Designing a small helical binder for ribosomal protein eS24

How does a small protein grip a surface where oily and charged side chains lie side by side? That is the problem at this site on small ribosomal subunit protein eS24, from a Hadesarchaea archaeon. Its leucines favor being covered, while the polar groups around them need new partners if they give up water.

The target sequence is: MALELEIVENVENKLLQRREIKFRLRHEGMSTPSRRETKAKLAEILNVNQDLIIIQKITSLHGKAESLGIARVYESREQLESLEPKYLLNRDKPTEKAAEEAKT

The starting binder, 92 residues long, is: QNHPPLSEKGLRSLRRDIRELARLLKEQYGADQPVVQRIAALLERLADRVTAENYYRRYREFLRKLRPYEGFKGIDDLKAAVRYAFRKAARQ

A model of the two together, with the target as the first chain:
Amino acid sequence: MALELEIVENVENKLLQRREIKFRLRHEGMSTPSRRETKAKLAEILNVNQDLIIIQKITSLHGKAESLGIARVYESREQLESLEPKYLLNRDKPTEKAAEEAKT
Amino acid sequence: QNHPPLSEKGLRSLRRDIRELARLLKEQYGADQPVVQRIAALLERLADRVTAENYYRRYREFLRKLRPYEGFKGIDDLKAAVRYAFRKAARQ
Repeated sequence: MALELEIVENVENKLLQRREIKFRLRHEGMSTPSRRETKAKLAEILNVNQDLIIIQKITSLHGKAESLGIARVYESREQLESLEPKYLLNRDKPTEKAAEEAKT
Repeated sequence: QNHPPLSEKGLRSLRRDIRELARLLKEQYGADQPVVQRIAALLERLADRVTAENYYRRYREFLRKLRPYEGFKGIDDLKAAVRYAFRKAARQ
């Protein structure tokens, strides 16, 4: 019934105070999950605040209901926002008027 | 170019954060590697010499002193971490 998410790799980056996460999604019988859905699932599995997670990319496996993804989990929102490029920060935000996003 | 001096809180935070980066660099990449030892020493000297007034100049000097180490695999992460520490201190 649900999106299945498996952590494939979880490596600490002490210098940047973040974890580098590789994960697998299985979504048989459904469309590829959104970044927001994936982030919510990661937060649940890792038992961390969703605001500390950013999805780098999700790549569908050809001909399969399976995807591979890369995410980072930070120790603070402040550090996440300082280190991640703006396009990733904006991509994760709820849709708002385009004019406000154009300012960034 | 002149930048507003750091607050006392900002300066203390900066010095603490930079010394912590030296420690974390050793933990992440191996304290026994000569390149790691040299970069950690640069971080310690940066923390020792930075003041509320000279922090921007010291930051730029530090980046210049890192040029011989551009081949170190952690160099970009280190630069990002140091930049963050300085920006955070300036906002204190």

All structures and changes in binding described here are computed, and none is measured.

At the start, the binder's first helix meets target Lys14 and Leu15, while its fourth reaches target Asn13, Leu16, Glu78, Gln79 and Ser82. Each round mutates the parent sequence, meaning the best design so far, and is compared with it. Residues belong to the binder unless assigned to the target.

Round 1. Is the variant with L24R, Q28R and R91K predicted to improve on the parent sequence?

Result: No, it is a large step backward, with no reliable placement on the target. In the parent's first helix, Leu24 rests against target Lys14 and Gln28 hydrogen-bonds to that lysine's backbone, so two arginines here may be repelled. R91K also alters a fourth-helix salt bridge to target Glu78.

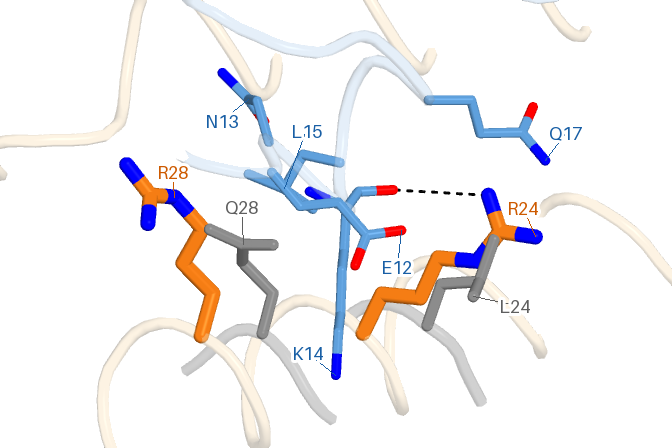
Q28R and L24R near target Asn13, Lys14 and Leu15, with old side chains gray, new ones orange and target residues blue. Only one of the repeated predictions is pictured each time, with dashes for its possible hydrogen bonds; the text follows the consensus of the predictions, so the two can differ.

Round 2. What is the predicted binding consequence of L25F, G74A, D77E and R91Q?

Result: Greatly reduced binding, and no dependable complex. In the parent, Leu25 touches target Leu15, which loop residue Gly74 only grazes. Asp77, in the fourth helix, hydrogen-bonds to target Asn13 and lies against target Leu16. Glutamate keeps the charge but may overreach, while Gln91 cannot form a salt bridge.

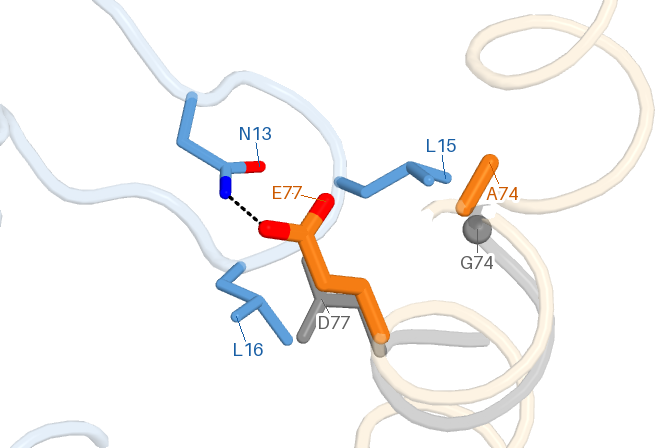
D77E and G74A beside target Asn13, Leu15 and Leu16.

Round 3. Weaker or stronger in the prediction: the binder with L78A, A81I, Y84M and K88N?

Result: Much weaker, with its position unresolved. Among these fourth-helix residues, Tyr84 lies against target Gln79 and Ser82, while Leu78, Ala81 and Lys88 make only glancing contacts. Isoleucine at 81 might crowd target Leu15 and Leu16, but no single mutation can be blamed.

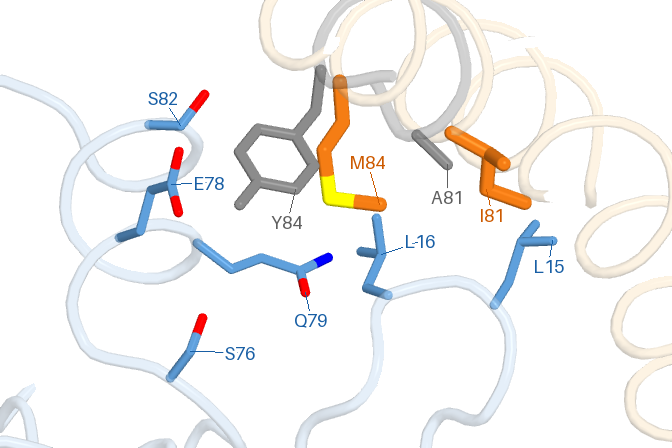
Y84M and A81I, laid onto the parent's pose, near target Leu15, Leu16, Gln79 and Ser82.

Round 4. Is the combination of Y29L, D48S, D77E and R91Q a predicted upgrade?

Result: No, a severe downgrade, without a trustworthy binding mode. Tyr29 touches target Leu15 in the parent, whereas Asp48, in the second helix, has no lasting partner. D77E and R91Q recur from round 2, which casts suspicion on them without separating their effects.

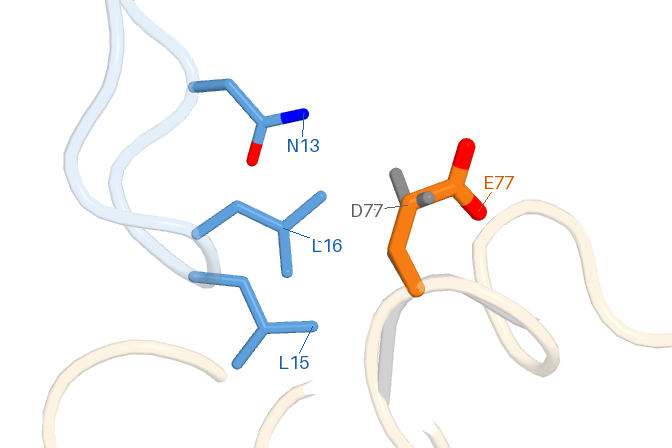
D77E, laid onto the parent's pose, beside target Asn13, Leu15 and Leu16.

Round 5. True or false: the variant with D77K, L78V, R87S and R91I is expected to outperform the parent sequence.

Result: False, it should fall far short, and its placement is uncertain. Lysine at 77 cannot accept a hydrogen bond from target Asn13 as aspartate can, and Ile91 cannot pair with target Glu78. Leu78 and Arg87 have only faint contacts to lose.

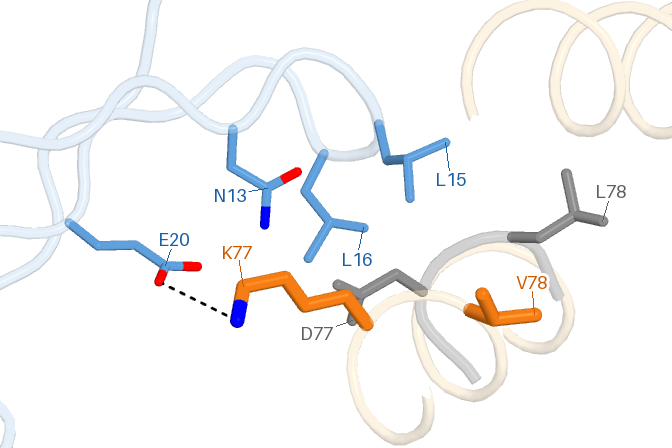
D77K and L78V with target Asn13, Leu15, Leu16 and Glu20.

Round 6. Do Q28R and D77F rate as positive, negative or null for predicted affinity?

Result: Strongly negative, most likely, and no convincing complex emerges. Both mutations replace residues that hydrogen-bond to the target, at Lys14 and Asn13 respectively. The bulkier replacements plausibly disturb both binder helices' hold on this short segment.

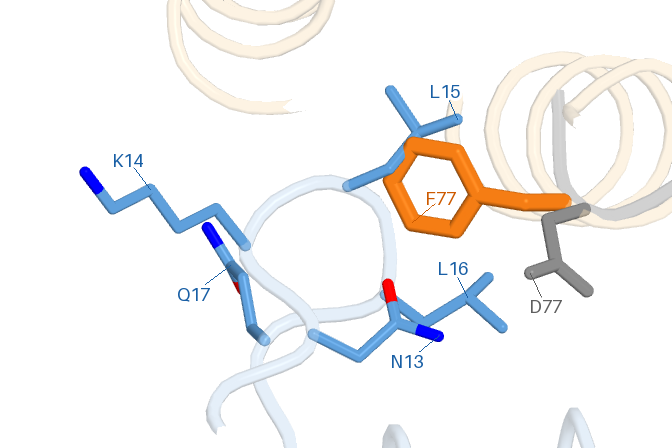
D77F, laid onto the parent's pose, beside target residues Asn13 to Gln17.

Round 7. Would R87E with R91A be a predicted improvement on the parent sequence?

Result: No, the two are roughly equal. Arg87's light touch on target Ser82 and Arg91's salt bridge to target Glu78 both vanish, as does Tyr84's contact with target Gln79. The end of the fourth helix therefore seems to contribute little. The starting design remains the parent.

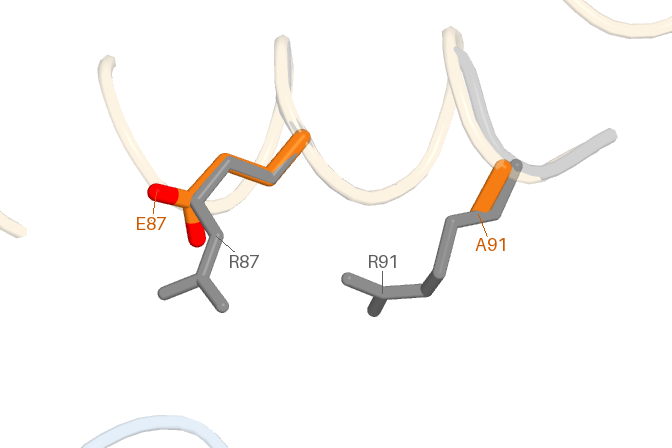
R91A and R87E, with the old binder laid onto the new pose and no target residue near enough to draw.

Round 8. In summary, what do A80R and Y84E do to computed binding?

Result: They enhance it, and this variant becomes the parent sequence. Glu84 trades the tyrosine's contacts with target Gln79 and Ser82 for a hydrogen bond to Ser82 and contact with Ser82 and Leu83. Where Ala80 only brushes the target, Arg80 bonds to the backbone of target Leu83, though it sits near the like charge of target Arg18. Gln28 also reaches the backbone of target Glu12. The new bonds may outweigh that repulsion and the loss of Arg91's salt bridge.

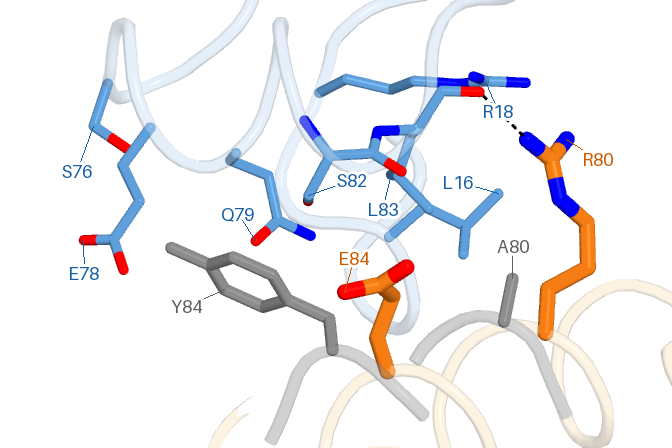
Y84E and A80R among target Leu16, Arg18, Gln79, Ser82 and Leu83.

Round 9. Is the binder with D17N, Q37R, D77E and E84F modelled as weaker or stronger?

Result: Far weaker, with no settled pose. Asp17 and Gln37, in the first and second helices, have no regular target partners. The likelier causes are the longer acid at 77 and Phe84, whose ring cannot keep the hydrogen bond to target Ser82.

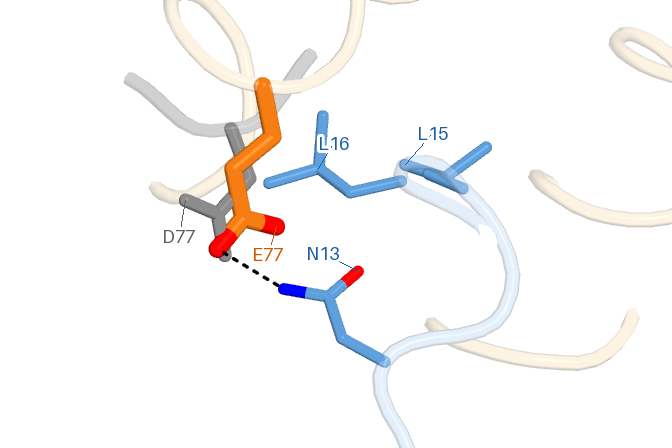
D77E next to target Asn13, Leu15 and Leu16.

Round 10. Are D77P and R80G expected to be an upgrade?

Result: No, a major downgrade, and the binder cannot be placed reliably. The mutations remove the side chains that bond to target Asn13 and to the backbone of target Leu83. Proline and glycine can also destabilize helices, so the fourth helix itself may suffer.

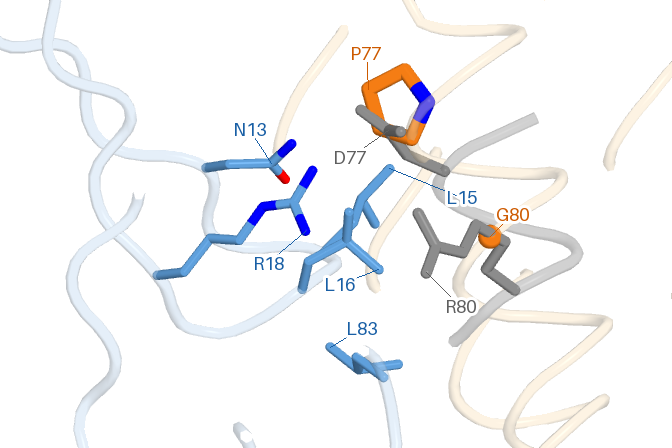
D77P and R80G with target Asn13, Leu15, Leu16, Arg18 and Leu83.

Round 11. True or false: S13R, E20R and E84S together would beat the parent sequence in predicted binding.

Result: True, and all three are carried forward. Two first-helix positions that had no stable partners now form salt bridges, Arg13 with target Glu78 and Arg20 with target Glu75. Ser84 has less surface contact than glutamate but keeps the hydrogen bond to target Ser82. Gln28 leaves target Glu12 for new contacts with target Asn13 and the Leu15 backbone, and Tyr29 touches that leucine again. Better charge matching with the acidic patch is a reasonable explanation.

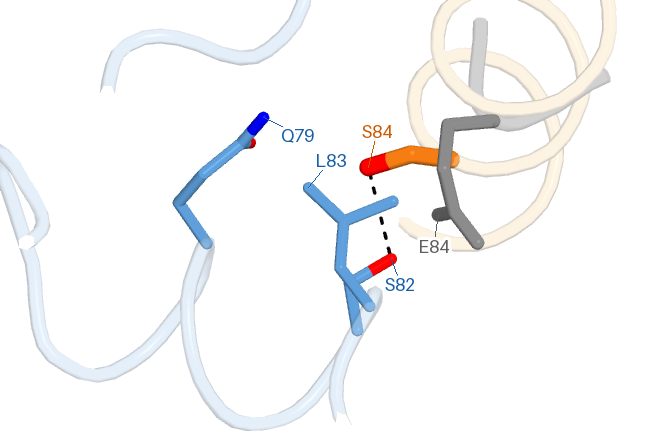
E84S beside target Gln79, Ser82 and Leu83.

Round 12. For expected affinity, is the set R13H, R20N, S84N and K88L positive, negative or null?

Result: Negative, most likely. The shorter, largely neutral His13 and Asn20 lose both salt bridges. Leu88 touches target Ser82 but gives up the lysine's hydrogen bond to target Gln79, and Gln28 loses some of its hold. Asn84 still bonds to target Ser82 and adds contact, so the missing positive charges look more responsible.

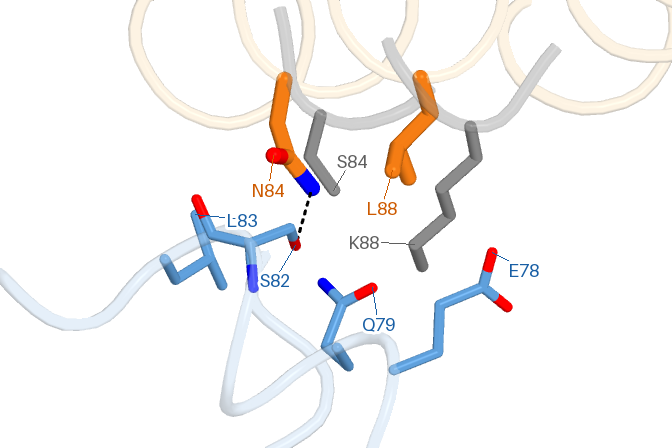
S84N and K88L with target Glu78, Gln79, Ser82 and Leu83.

Round 13. Does the prediction put the variant with L14A, D48G, G71K and R80A ahead of the parent sequence?

Result: Yes, it is an improvement and becomes the new parent. Returning to Ala80 sacrifices the bond to the backbone of target Leu83 but removes a positive charge beside target Arg18, which may be a net gain. Ser84 now touches target Leu83 and Lys88 touches target Ser82, although Arg20 loses its salt bridge. Positions 14, 48 and 71 stay out of regular contact, so contacts cannot explain any part they play.

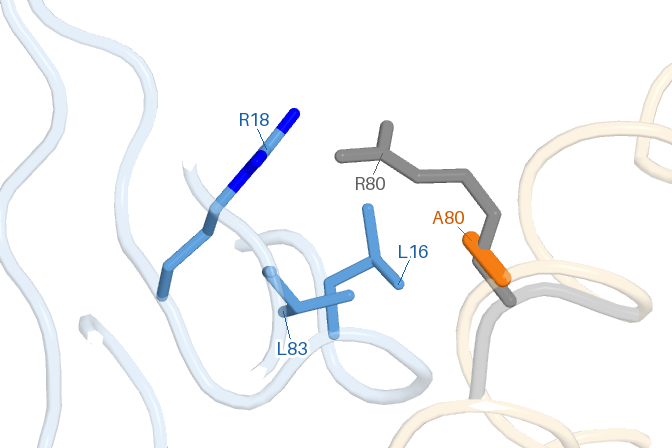
R80A near target Leu16, Arg18 and Leu83.

Round 14. How would the predicted effect of Q28Y and A81F on binding be summed up?

Result: Sharply reduced binding. Tyr28 lies against target Lys14 and Leu15 but loses glutamine's hydrogen bonds to their backbone and to target Asn13. Phe81 touches target Leu15, as alanine does. A few contacts appear elsewhere, but Leu24, Leu25 and Glu27 all lose theirs, suggesting that the rings push the first helix out of place.

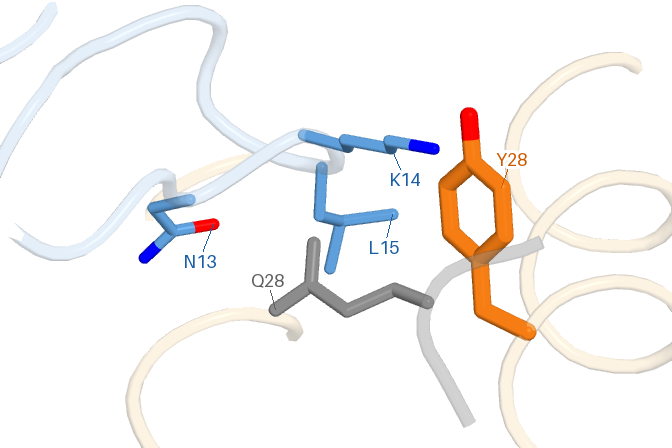
Q28Y against target Asn13, Lys14 and Leu15.

Round 15. Weaker or stronger, as computed: the binder with L25F and Q92E?

Result: Weaker. Phe25 still meets target Leu15, but nearby Gln28 loses contact with target Asn13 and Lys14, including a backbone hydrogen bond. The larger ring may be displacing it. At the binder's tail, Glu92 loses glutamine's faint contact with target Glu78, perhaps through repulsion.

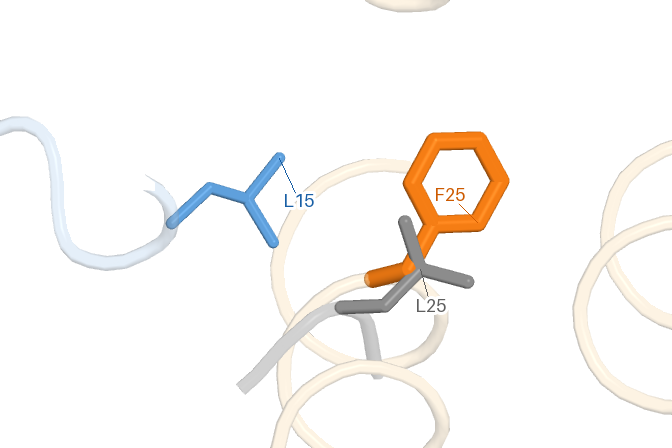
L25F beside target Leu15.

Round 16. Does L25S with E27W count as a predicted upgrade?

Result: No, a downgrade. Small, polar Ser25 scarcely reaches target Leu15, which leucine covers in the parent. Trp27 rests against target Lys14 but cannot replace glutamate's salt bridge to it. Either loss could account for the decline.

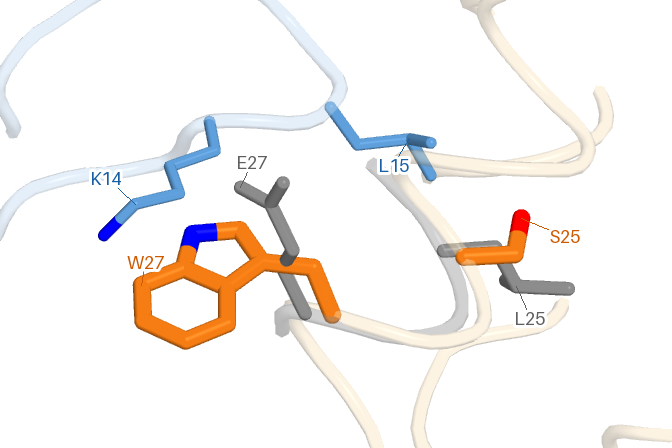
E27W and L25S with target Lys14 and Leu15.

Round 17. True or false: the model favors the variant with R13K and L78A over the parent sequence.

Result: False, the two roughly tie, and the parent is kept. Lys13 preserves the salt bridge to target Glu78, suggesting that either long, positive side chain serves. Ala78 largely withdraws from target Leu15, but Leu21 moves into contact with it and may compensate.

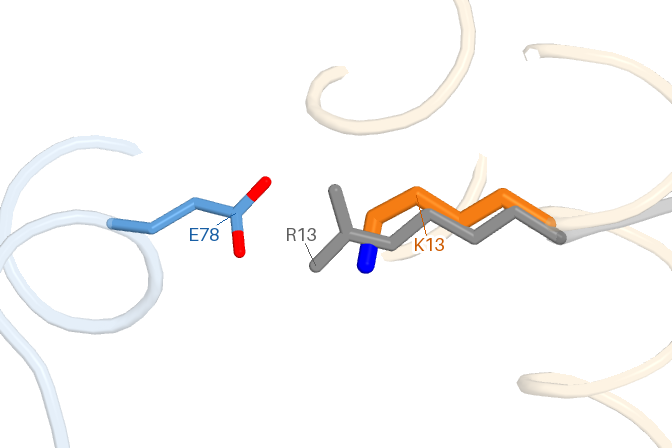
R13K with target Glu78.

Round 18. Should P5K with L25F be rated positive, negative or null for predicted affinity?

Result: Negative, most likely. Position 5, in a loop, stays clear of the target with either residue. Phe25 keeps contact with target Leu15, while Gln28 loses its bond to that residue's backbone and its close fit against target Asn13 and Lys14. The resemblance to round 15 strengthens the inference that phenylalanine is too bulky here.

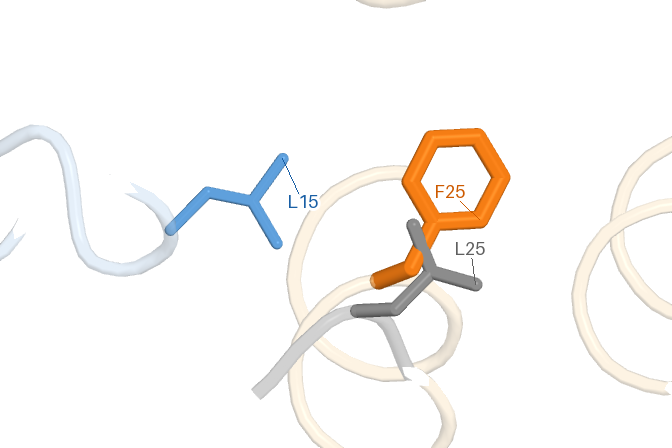
L25F next to target Leu15.

Round 19. Are E27K, Q28P and K88M predicted to improve on the parent sequence?

Result: No, they are a large step backward, leaving no credible pose. Lys27 replaces the salt bridge to target Lys14 with a like charge. Pro28 cannot make glutamine's hydrogen bonds and may distort the first helix, while Met88 cannot stand in for the lysine bonded to target Gln79.

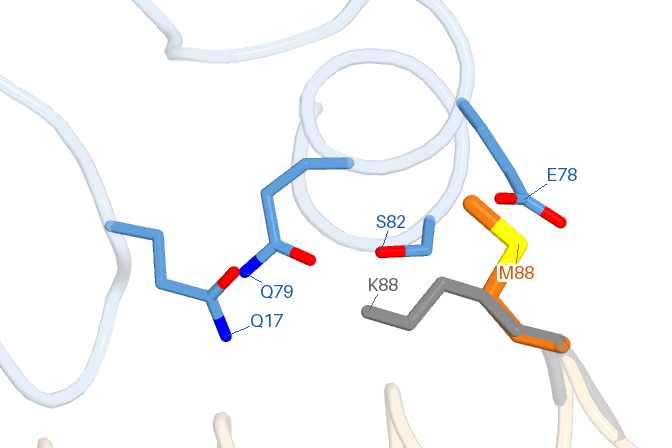
K88M, laid onto the parent's pose, near target Gln17, Glu78, Gln79 and Ser82.

The best design overall comes from round 13, with a confidently modelled interface and far better predicted binding than the start. It carries S13R, L14A, E20R, D48G, G71K and Y84S.

Its sequence is: QNHPPLSEKGLRRARRDIRRLARLLKEQYGADQPVVQRIAALLERLAGRVTAENYYRRYREFLRKLRPYEKFKGIDDLKAAVRSAFRKAARQ

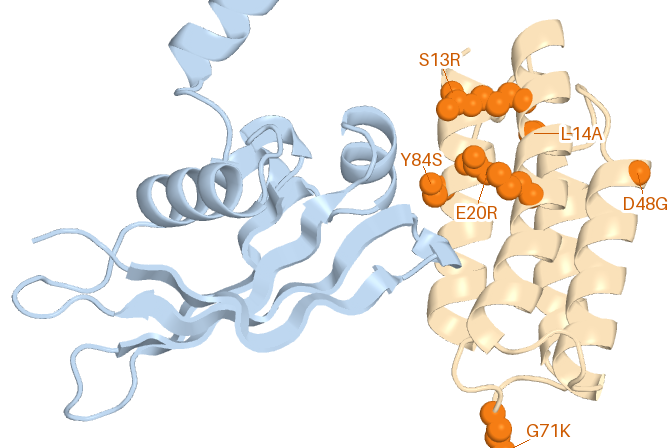
The final complex, with the target pale blue, the binder pale orange and side chains that differ from the start as orange spheres.

What does this target want from a binder? Around target Asn13 to Leu16, the predictions favor Gln28 and Asp77 as hydrogen-bonding anchors. Every variant that changes either fares far worse, though always alongside other mutations. They also favor Glu27 and Leu24 against target Lys14, and modest nonpolar side chains around target Leu15: Leu25, Ala81 and the apparently more tolerant position 78.

Near target Glu78 to Leu83, the predictions favor arginine or lysine at 13, a polar side chain such as serine at 84 to bond with target Ser82, and Lys88 to reach target Gln79. In the final model, Arg20 also bonds to target Gln17 and Arg87 to the backbone of target Ser82, though the latter arginine seems dispensable in the starting design.

The predictions argue against aromatic bulk at 25, 28 and 81, proline at either anchor, and positive charge facing target Lys14 or, more tentatively, target Arg18.